# Fitting a helical minibinder to a phage terminase small subunit

A tryptophan near the target's N terminus marks one edge of this binding site, which runs across several helices to a hydrophobic stretch near the C terminus. The target is a P27 family phage terminase small subunit from Holdemanella, possibly just one domain of it, and the binder has 67 residues in three helices. All structures and binding effects described here come from computation, and none has been measured in the laboratory.

Target sequence: MQKGAWKKRINSQLENLGTYSPEYSVAVDSLADALAQYDSTMKQWRDSSKANGFKTLQMVVEYTNKAGATNLSRSPYYIITVQLRDQIMKYCKELGLSPTSLSKTTEVSGKKGDELDEFMSRFK

Starting binder: SKAIKALKKIIKKYKKKVKEGKEDLKDVIELLEDFLLFLEGQEAVFGYVEEDAFEEEIKALIIIKSP

The predicted pose of the binder on its target:
């Protein structure tokens, strides 16, 4: 999804929470940009992994140094997505869209996915 | 792994909901499928899944991508 579509979705979520404000425009823009970069990076990672013969996301890549030795390193895509997910979380916290903030709102909204809550509990 | 099995079940349920007309779930399904590929890649390379490293970040992404 592109940055413009992300901005619309984020602003809609803030309006639903009653916290929309023009003063958040920089944080919303930054979050939308990070989400767009994350989506693009994930697409590139999938395509690169398939091109390299992996059925999963490729976690490790080979490179050859100037001395001709082959070495292993973490995929640049892995590194970038970790950084982007961390940035996304920080912006979500600034905007009140973090899991902690929304767990209170979700409780008020009622019985949304017991399936989603069950999945999330697998990571506790 | 338990996390991978649970994720596969959730993806299957969400795909069924899309077939029933809940098209707003397609973005969440794409996220969950990407995360499944990530976890399977971790298991293949390291022999385990790093559960704690992604809990809050994935939750935030699920919330944002949900209708």
């Amino acid at each position: 999804m592109q940055k413009g579509a992300w901005k619309k979705r984020i602003n809609s979520q803030l309006e639903n929470l009653g916290t929309y404000s023009p003063e958040y425009s920089v944080a919303v823009d930054s979050l939308a940009d990070a989400l767009a970069q994350y989506d693009s990076t994930m697409k590139q990672w999938r395509d690169s992994s398939k091109a390299n013969g992996f059925k999963t996301l490729q976690m490790v890549v080979e490179y050859t140094n100037k001395a001709g030795a082959t070495n292993l390193s973490r995929s640049p895509y892995y590194i970038i997505t970790v950084q982007l997910r961390d940035q996304i979380m920080k912006y979500c916290k600034e905007l009140g869209l973090s899991p902690t903030s929304l767990s209170k709102t979700t409780e008020v909204s009622g019985k949304k996915g017991d399936e989603l809550d069950e999945f999330m509990s697998r990571f506790k | 792994s338990k996390a991978i099995k649970a994720l596969k079940k959730i993806i299957k349920k969400y795909k069924k909901k899309v077939k029933e007309g809940k098209e707003d779930l397609k973005d969440v399904i794409e996220l969950l499928e990407d995360f499944l590929l990530f976890l399977e890649g971790q298991e293949a390379v390291f022999g385990y899944v790093e559960e704690d490293a992604f809990e809050e970040e994935i939750k935030a992404l699920i919330i944002i991508k949900s209708p």

Each variant is built on the running best and compared with it.

## Helix 3 and its neighbours

The first variant is E51M+L61E+I64Y. On binder helix 3, E51 touches target F123, L61 lies against target Y38, R85 and I88, and I64 sits among target W6, L35 and C92. The variant is a far poorer predicted binder, with no reliable placement on the target. Burying a charge at 61 or crowding the site at 64 could each be responsible.

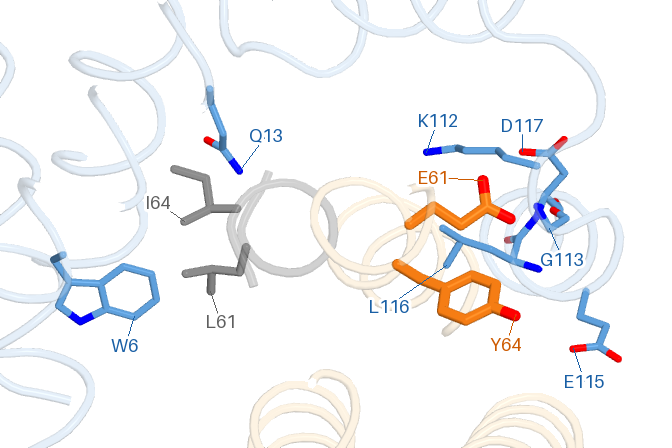
I64Y and L61E laid onto the earlier pose near target W6, Q13 and L116, with old side chains gray, new ones orange and target residues blue. Each close-up shows one of several predicted models, with close polar atoms joined by dashes; the discussion ignores those that don't recur across predictions.

F54S+E57Q+K65Q alters the same helix. F54 grazes target Y78 and R85, E57 rests on target R85 near the like-charged D86, and K65 touches target W6 and forms a salt bridge with D39. Predicted affinity is lower. The binder moves, both glutamines make only glancing contacts, and the salt bridge from binder E30 to target R46 disappears. No single change can be blamed.

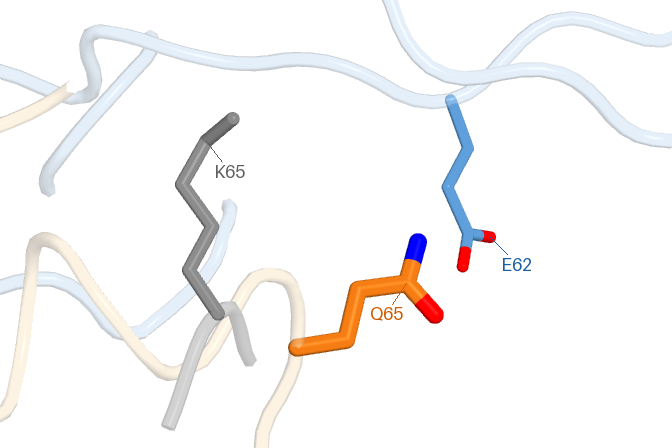
K65Q near target E62, with the old binder laid onto the new pose.

I62A trims a helix 3 side chain that meets target L116 and M120. The result is a predicted loss. Alanine makes no lasting contact, so this hydrophobic patch probably needs a longer side chain to cover it.

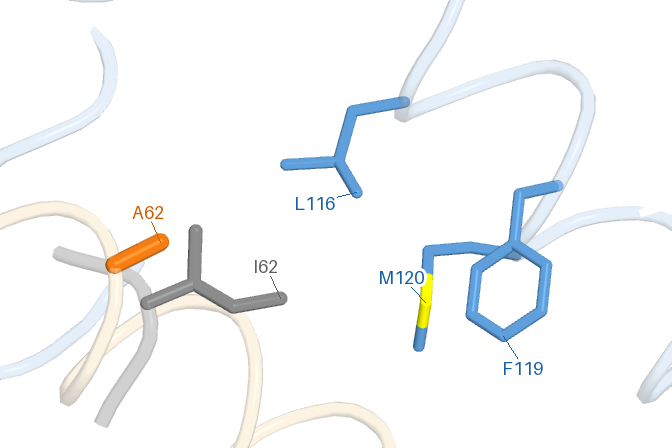
I62A beside target L116, F119 and M120.

## Helices 1 and 2

Q42M replaces a helix 2 glutamine that brushes target M59 and Y78. The variant ranks worse and has no dependable bound structure. Such light contacts do not explain the result, though a polar group may suit the neighbouring tyrosine hydroxyl.

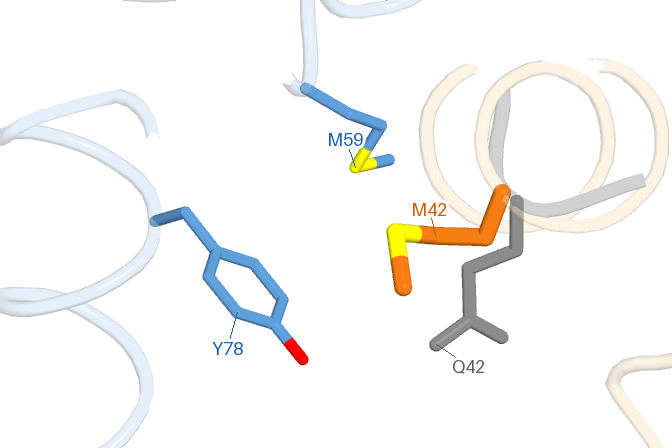
Q42M laid onto the earlier pose beside target M59 and Y78.

L7V shortens a helix 1 residue lying against target F119. Predicted affinity is essentially unchanged, and the leucine stays. Valine touches both F119 and F123, so either aliphatic residue seems adequate.

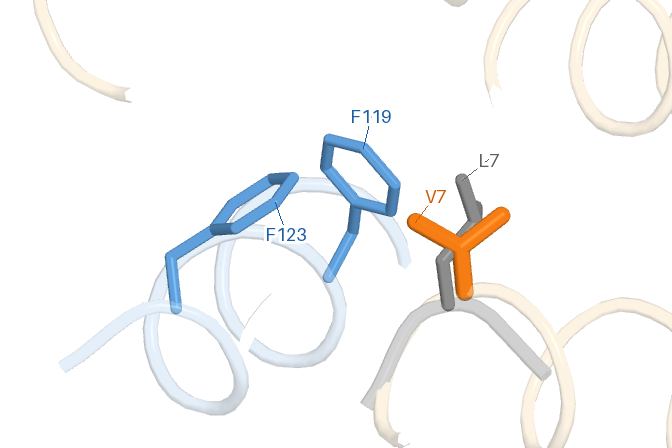
L7V beside target F119 and F123.

D34E+L39A+G41L falls entirely on helix 2. D34 touches target M42 and pairs with R46, L39 skims target F123, and G41 lies just within reach of target T56, L57 and M59. Predicted affinity decreases sharply, and the binder cannot be placed with confidence. Leucine may be awkward where the helix passes so close to the target, but the longer acid or the trimmed L39 could matter too.

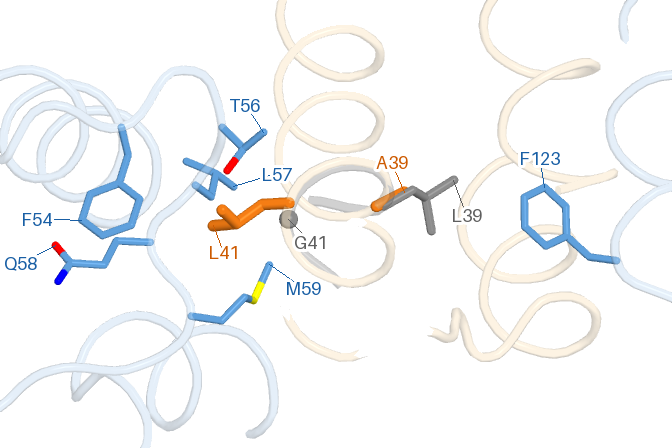
G41L and L39A laid onto the earlier pose near target T56, L57, M59 and F123.

L32F enlarges a helix 2 residue that only grazes target F119. This is a poorer predicted binder. The ring finds no stable partner, while binder F35 leaves target F119 and binder L37 loses its backbone hydrogen bond to target L57. The added bulk may disturb how the binder's own helices fit together.

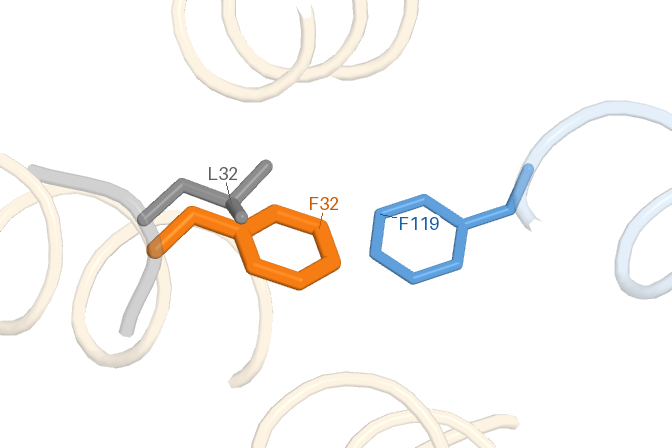
L32F near target F119.

## Charged residues at the rim

K65M removes the lysine that touches target W6 and pairs with D39. The variant ranks about the same and is not kept. The binder settles differently, with M65 just brushing target R9 and binder L31 reaching target W6, while contacts with target F119 are lost. These gains and losses may cancel.

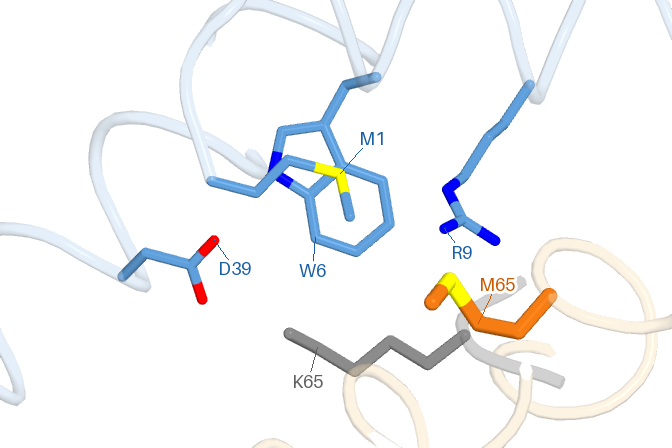
K65M with target M1, W6, R9 and D39.

K17N takes away a salt bridge between helix 1 and target E115. Predicted affinity hardly moves, so K17 remains. Asparagine makes no persistent contact, which suggests that this ion pair contributes little.

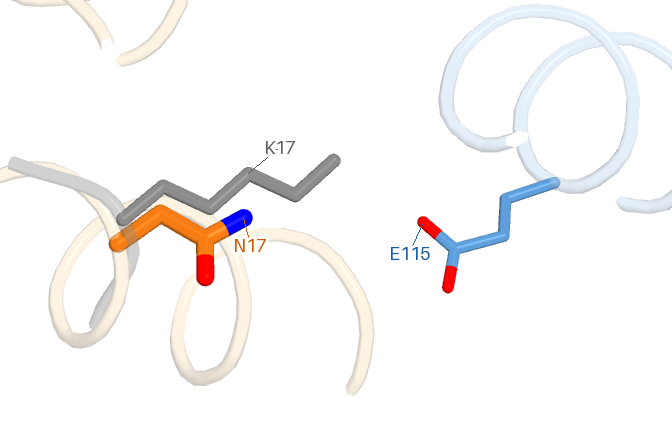
K17N near target E115.

## The surfaces around target R85 and W6

In V28M+F54Y+E57F, V28 on helix 2 has no regular target partner, F54 grazes target Y78 and R85, and E57 rests on target R85 close to D86. Predicted affinity increases, and this becomes the running best.

F57 spreads across target Y38, R85, I88 and M89, whereas M28 and Y54 make no lasting target contact. The binder also repositions, bringing its F35 onto target R85 and its L31 onto target W6. Replacing an acid near D86 with a ring that covers nonpolar surface is the likeliest cause, although the changes are not tested separately.

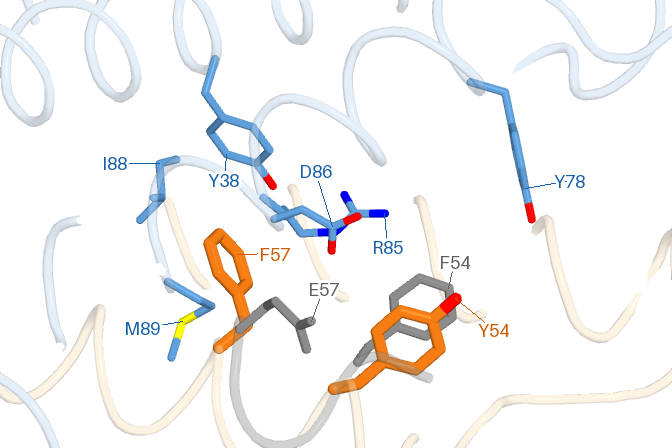
E57F and F54Y with target Y38, Y78, R85, D86, I88 and M89.

K65M is now tried on this background, where the lysine still touches target W6 but lies near the positively charged R9. It brings a predicted gain and is carried forward. M65 lies against both W6 and R9, and its backbone hydrogen bonds to R9. Earlier, the same change gave up a salt bridge. Here it appears to relieve a repulsion, which could explain the different outcomes.

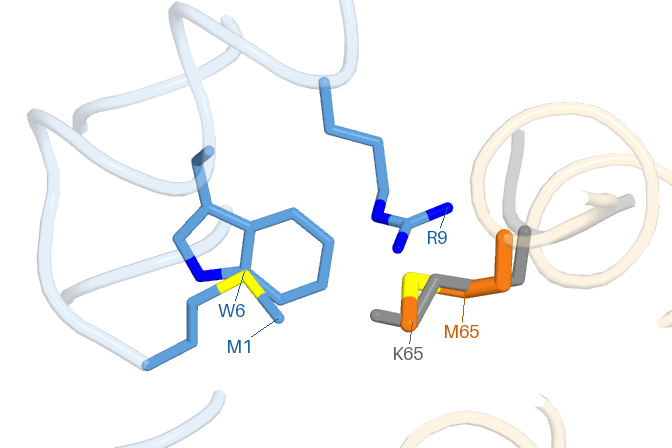
K65M with target M1, W6 and R9.

I10P+K22D+F57I touches three regions. I10 on helix 1 meets target L116 and M120, K22 in a loop brushes target K124, and F57 covers the patch between target Y38 and M89. The predicted loss is large. The binder shifts, P10 and D22 make no stable contacts, and I57 fails to reach Y38. Proline probably disrupts helix 1, so the smaller residue at 57 need not be the main cause.

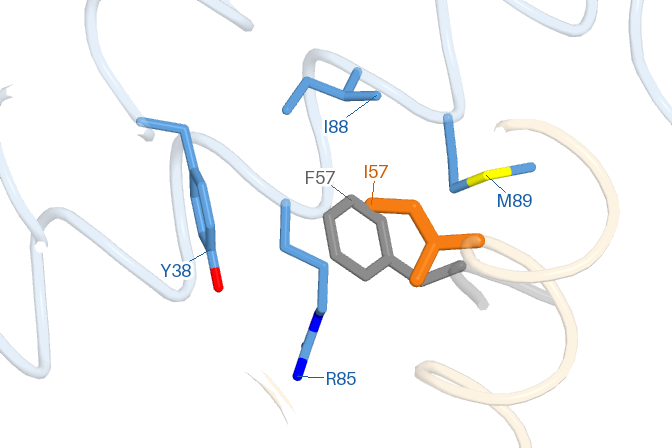
F57I against target Y38, R85, I88 and M89.

L7M+K17I+F57M again replaces the ring on that patch, along with L7, now out of contact, and K17, which skims target K124. The variant ranks far worse. M57 keeps the same partners as phenylalanine, but binder F35 and F38 both leave target R85, and neither new helix 1 residue engages the target. A rigid ring may organize this region better than a flexible chain, though the other changes cloud that reading.

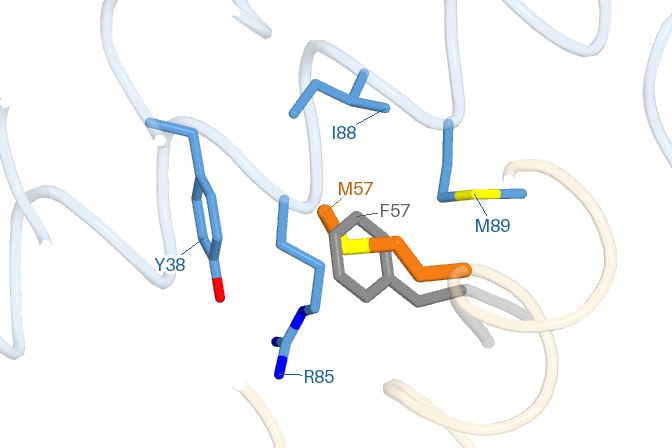
F57M against target Y38, R85, I88 and M89.

In F35W+E55M+M65Q, F35 on helix 2 rests on target R85, E55 on helix 3 touches target L116, and M65 contacts target W6 and R9. Predicted affinity is much lower. W35 lies against target Y38 and hydrogen bonds to it, M55 keeps L116, and Q65 keeps W6 but loses R9. Binder F38 also leaves target R85. The new hydrogen bond apparently cannot make up for the lost packing.

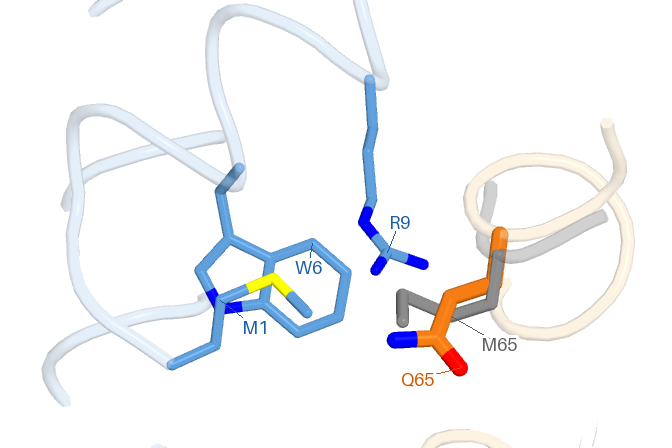
M65Q with target M1, W6 and R9.

## The surfaces around target P99 and Y78

K59R swaps a helix 3 lysine that lies along target P99, L116 and F119. The variant is a comparable predicted binder and is not adopted. Arginine keeps P99 and F119, loses L116 and approaches the like-charged target R122. Either long basic side chain seems able to supply the nonpolar stem used here.

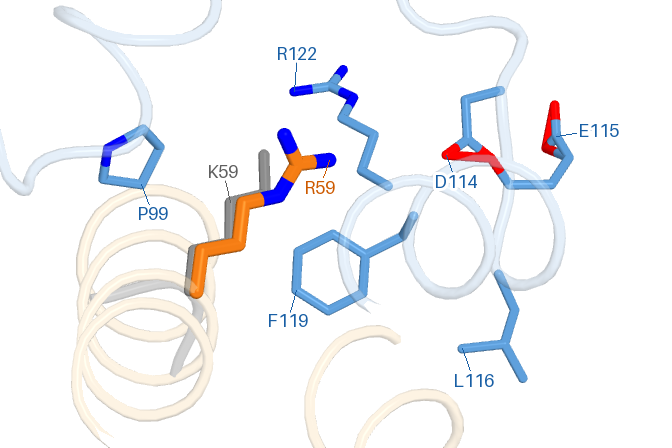
K59R with target P99, L116, F119 and R122.

G41L+K59L+I63S changes that same lysine, the glycine that grazes target M59, and I63, which nestles among target L97, S98, L102 and F119. Predicted affinity falls steeply. Both leucines gain partners, L41 reaching target T56 and L57, and L59 reaching target M120 and F123. S63 trades its hydrophobic contacts for hydrogen bonds to target Q13 and the L97 backbone. Emptying that pocket is a plausible cause, but G41L also appears in an earlier large predicted loss.

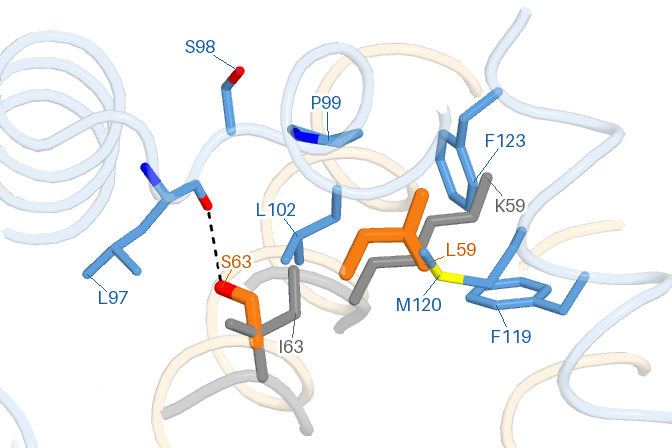
I63S and K59L with target L97, S98, P99, L102, F119, M120 and F123.

L7G+Y14I+F46M alters L7, which is clear of the target, Y14, which rests on target M120 from helix 1, and F46, which meets target M59, R74 and Y78 from helix 2. This is a much poorer predicted binder. I14 retains M120, but M46 only skims R74 and Y78. Losing the ring may loosen this end of the interface, and glycine may destabilize helix 1.

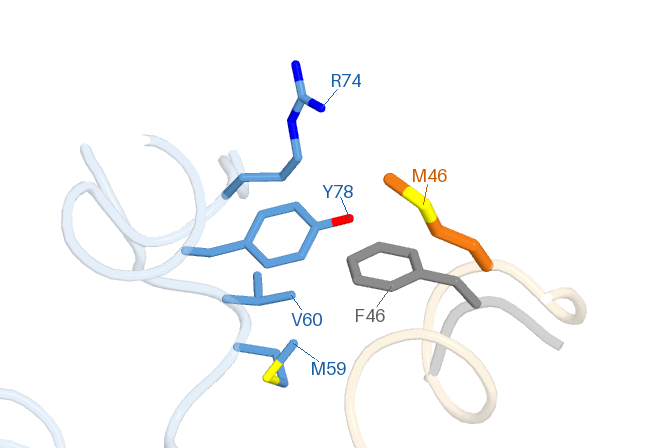
F46M with target M59, V60, R74 and Y78.

## What the target wants

The best design overall carries V28M+F54Y+E57F+K65M. It is a far better predicted binder than the start, and its interface is modelled with confidence.

Final binder: SKAIKALKKIIKKYKKKVKEGKEDLKDMIELLEDFLLFLEGQEAVFGYVEEDAYEEFIKALIIIMSP

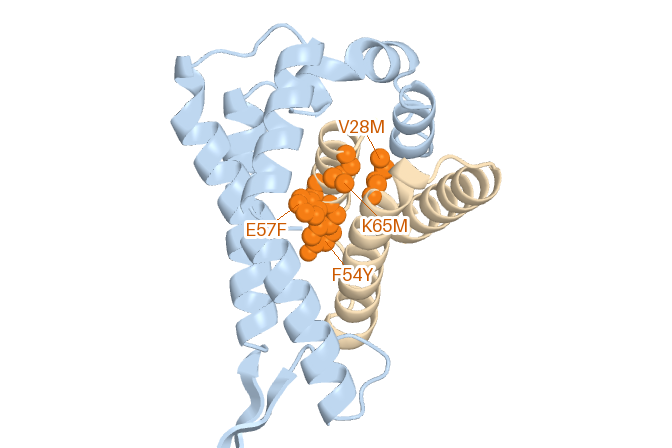
The final complex, with the target pale blue, the binder pale orange and side chains that differ from the start as orange spheres.

The predictions favor a broad nonpolar face built from binder helices 2 and 3. They point to phenylalanine at 57 against target Y38, R85, I88 and M89, with methionine at 65 beside target W6 and R9 once that pose is established. Binder 62 needs more than alanine to cover the region around target M120, and isoleucines at 63 and 64 appear to suit the surfaces near target L102 and W6.

On helix 2, the favored design keeps aromatic rings at 35, 38 and 46 along target R85 and Y78. Its Q42 hydrogen bonds to target Y78, and its D34 pairs with target R46. Position 59 accepts lysine or arginine.

The predictions argue against extra bulk at 32 and methionine at 42. Less certainly, because these changes come in combinations, they disfavor leucine at 41, an acid at 61, serine at 63, and proline or glycine within helix 1. Extra contacts alone are a poor guide to predicted affinity, and the value of a rim charge depends on which target residue the pose places beside it.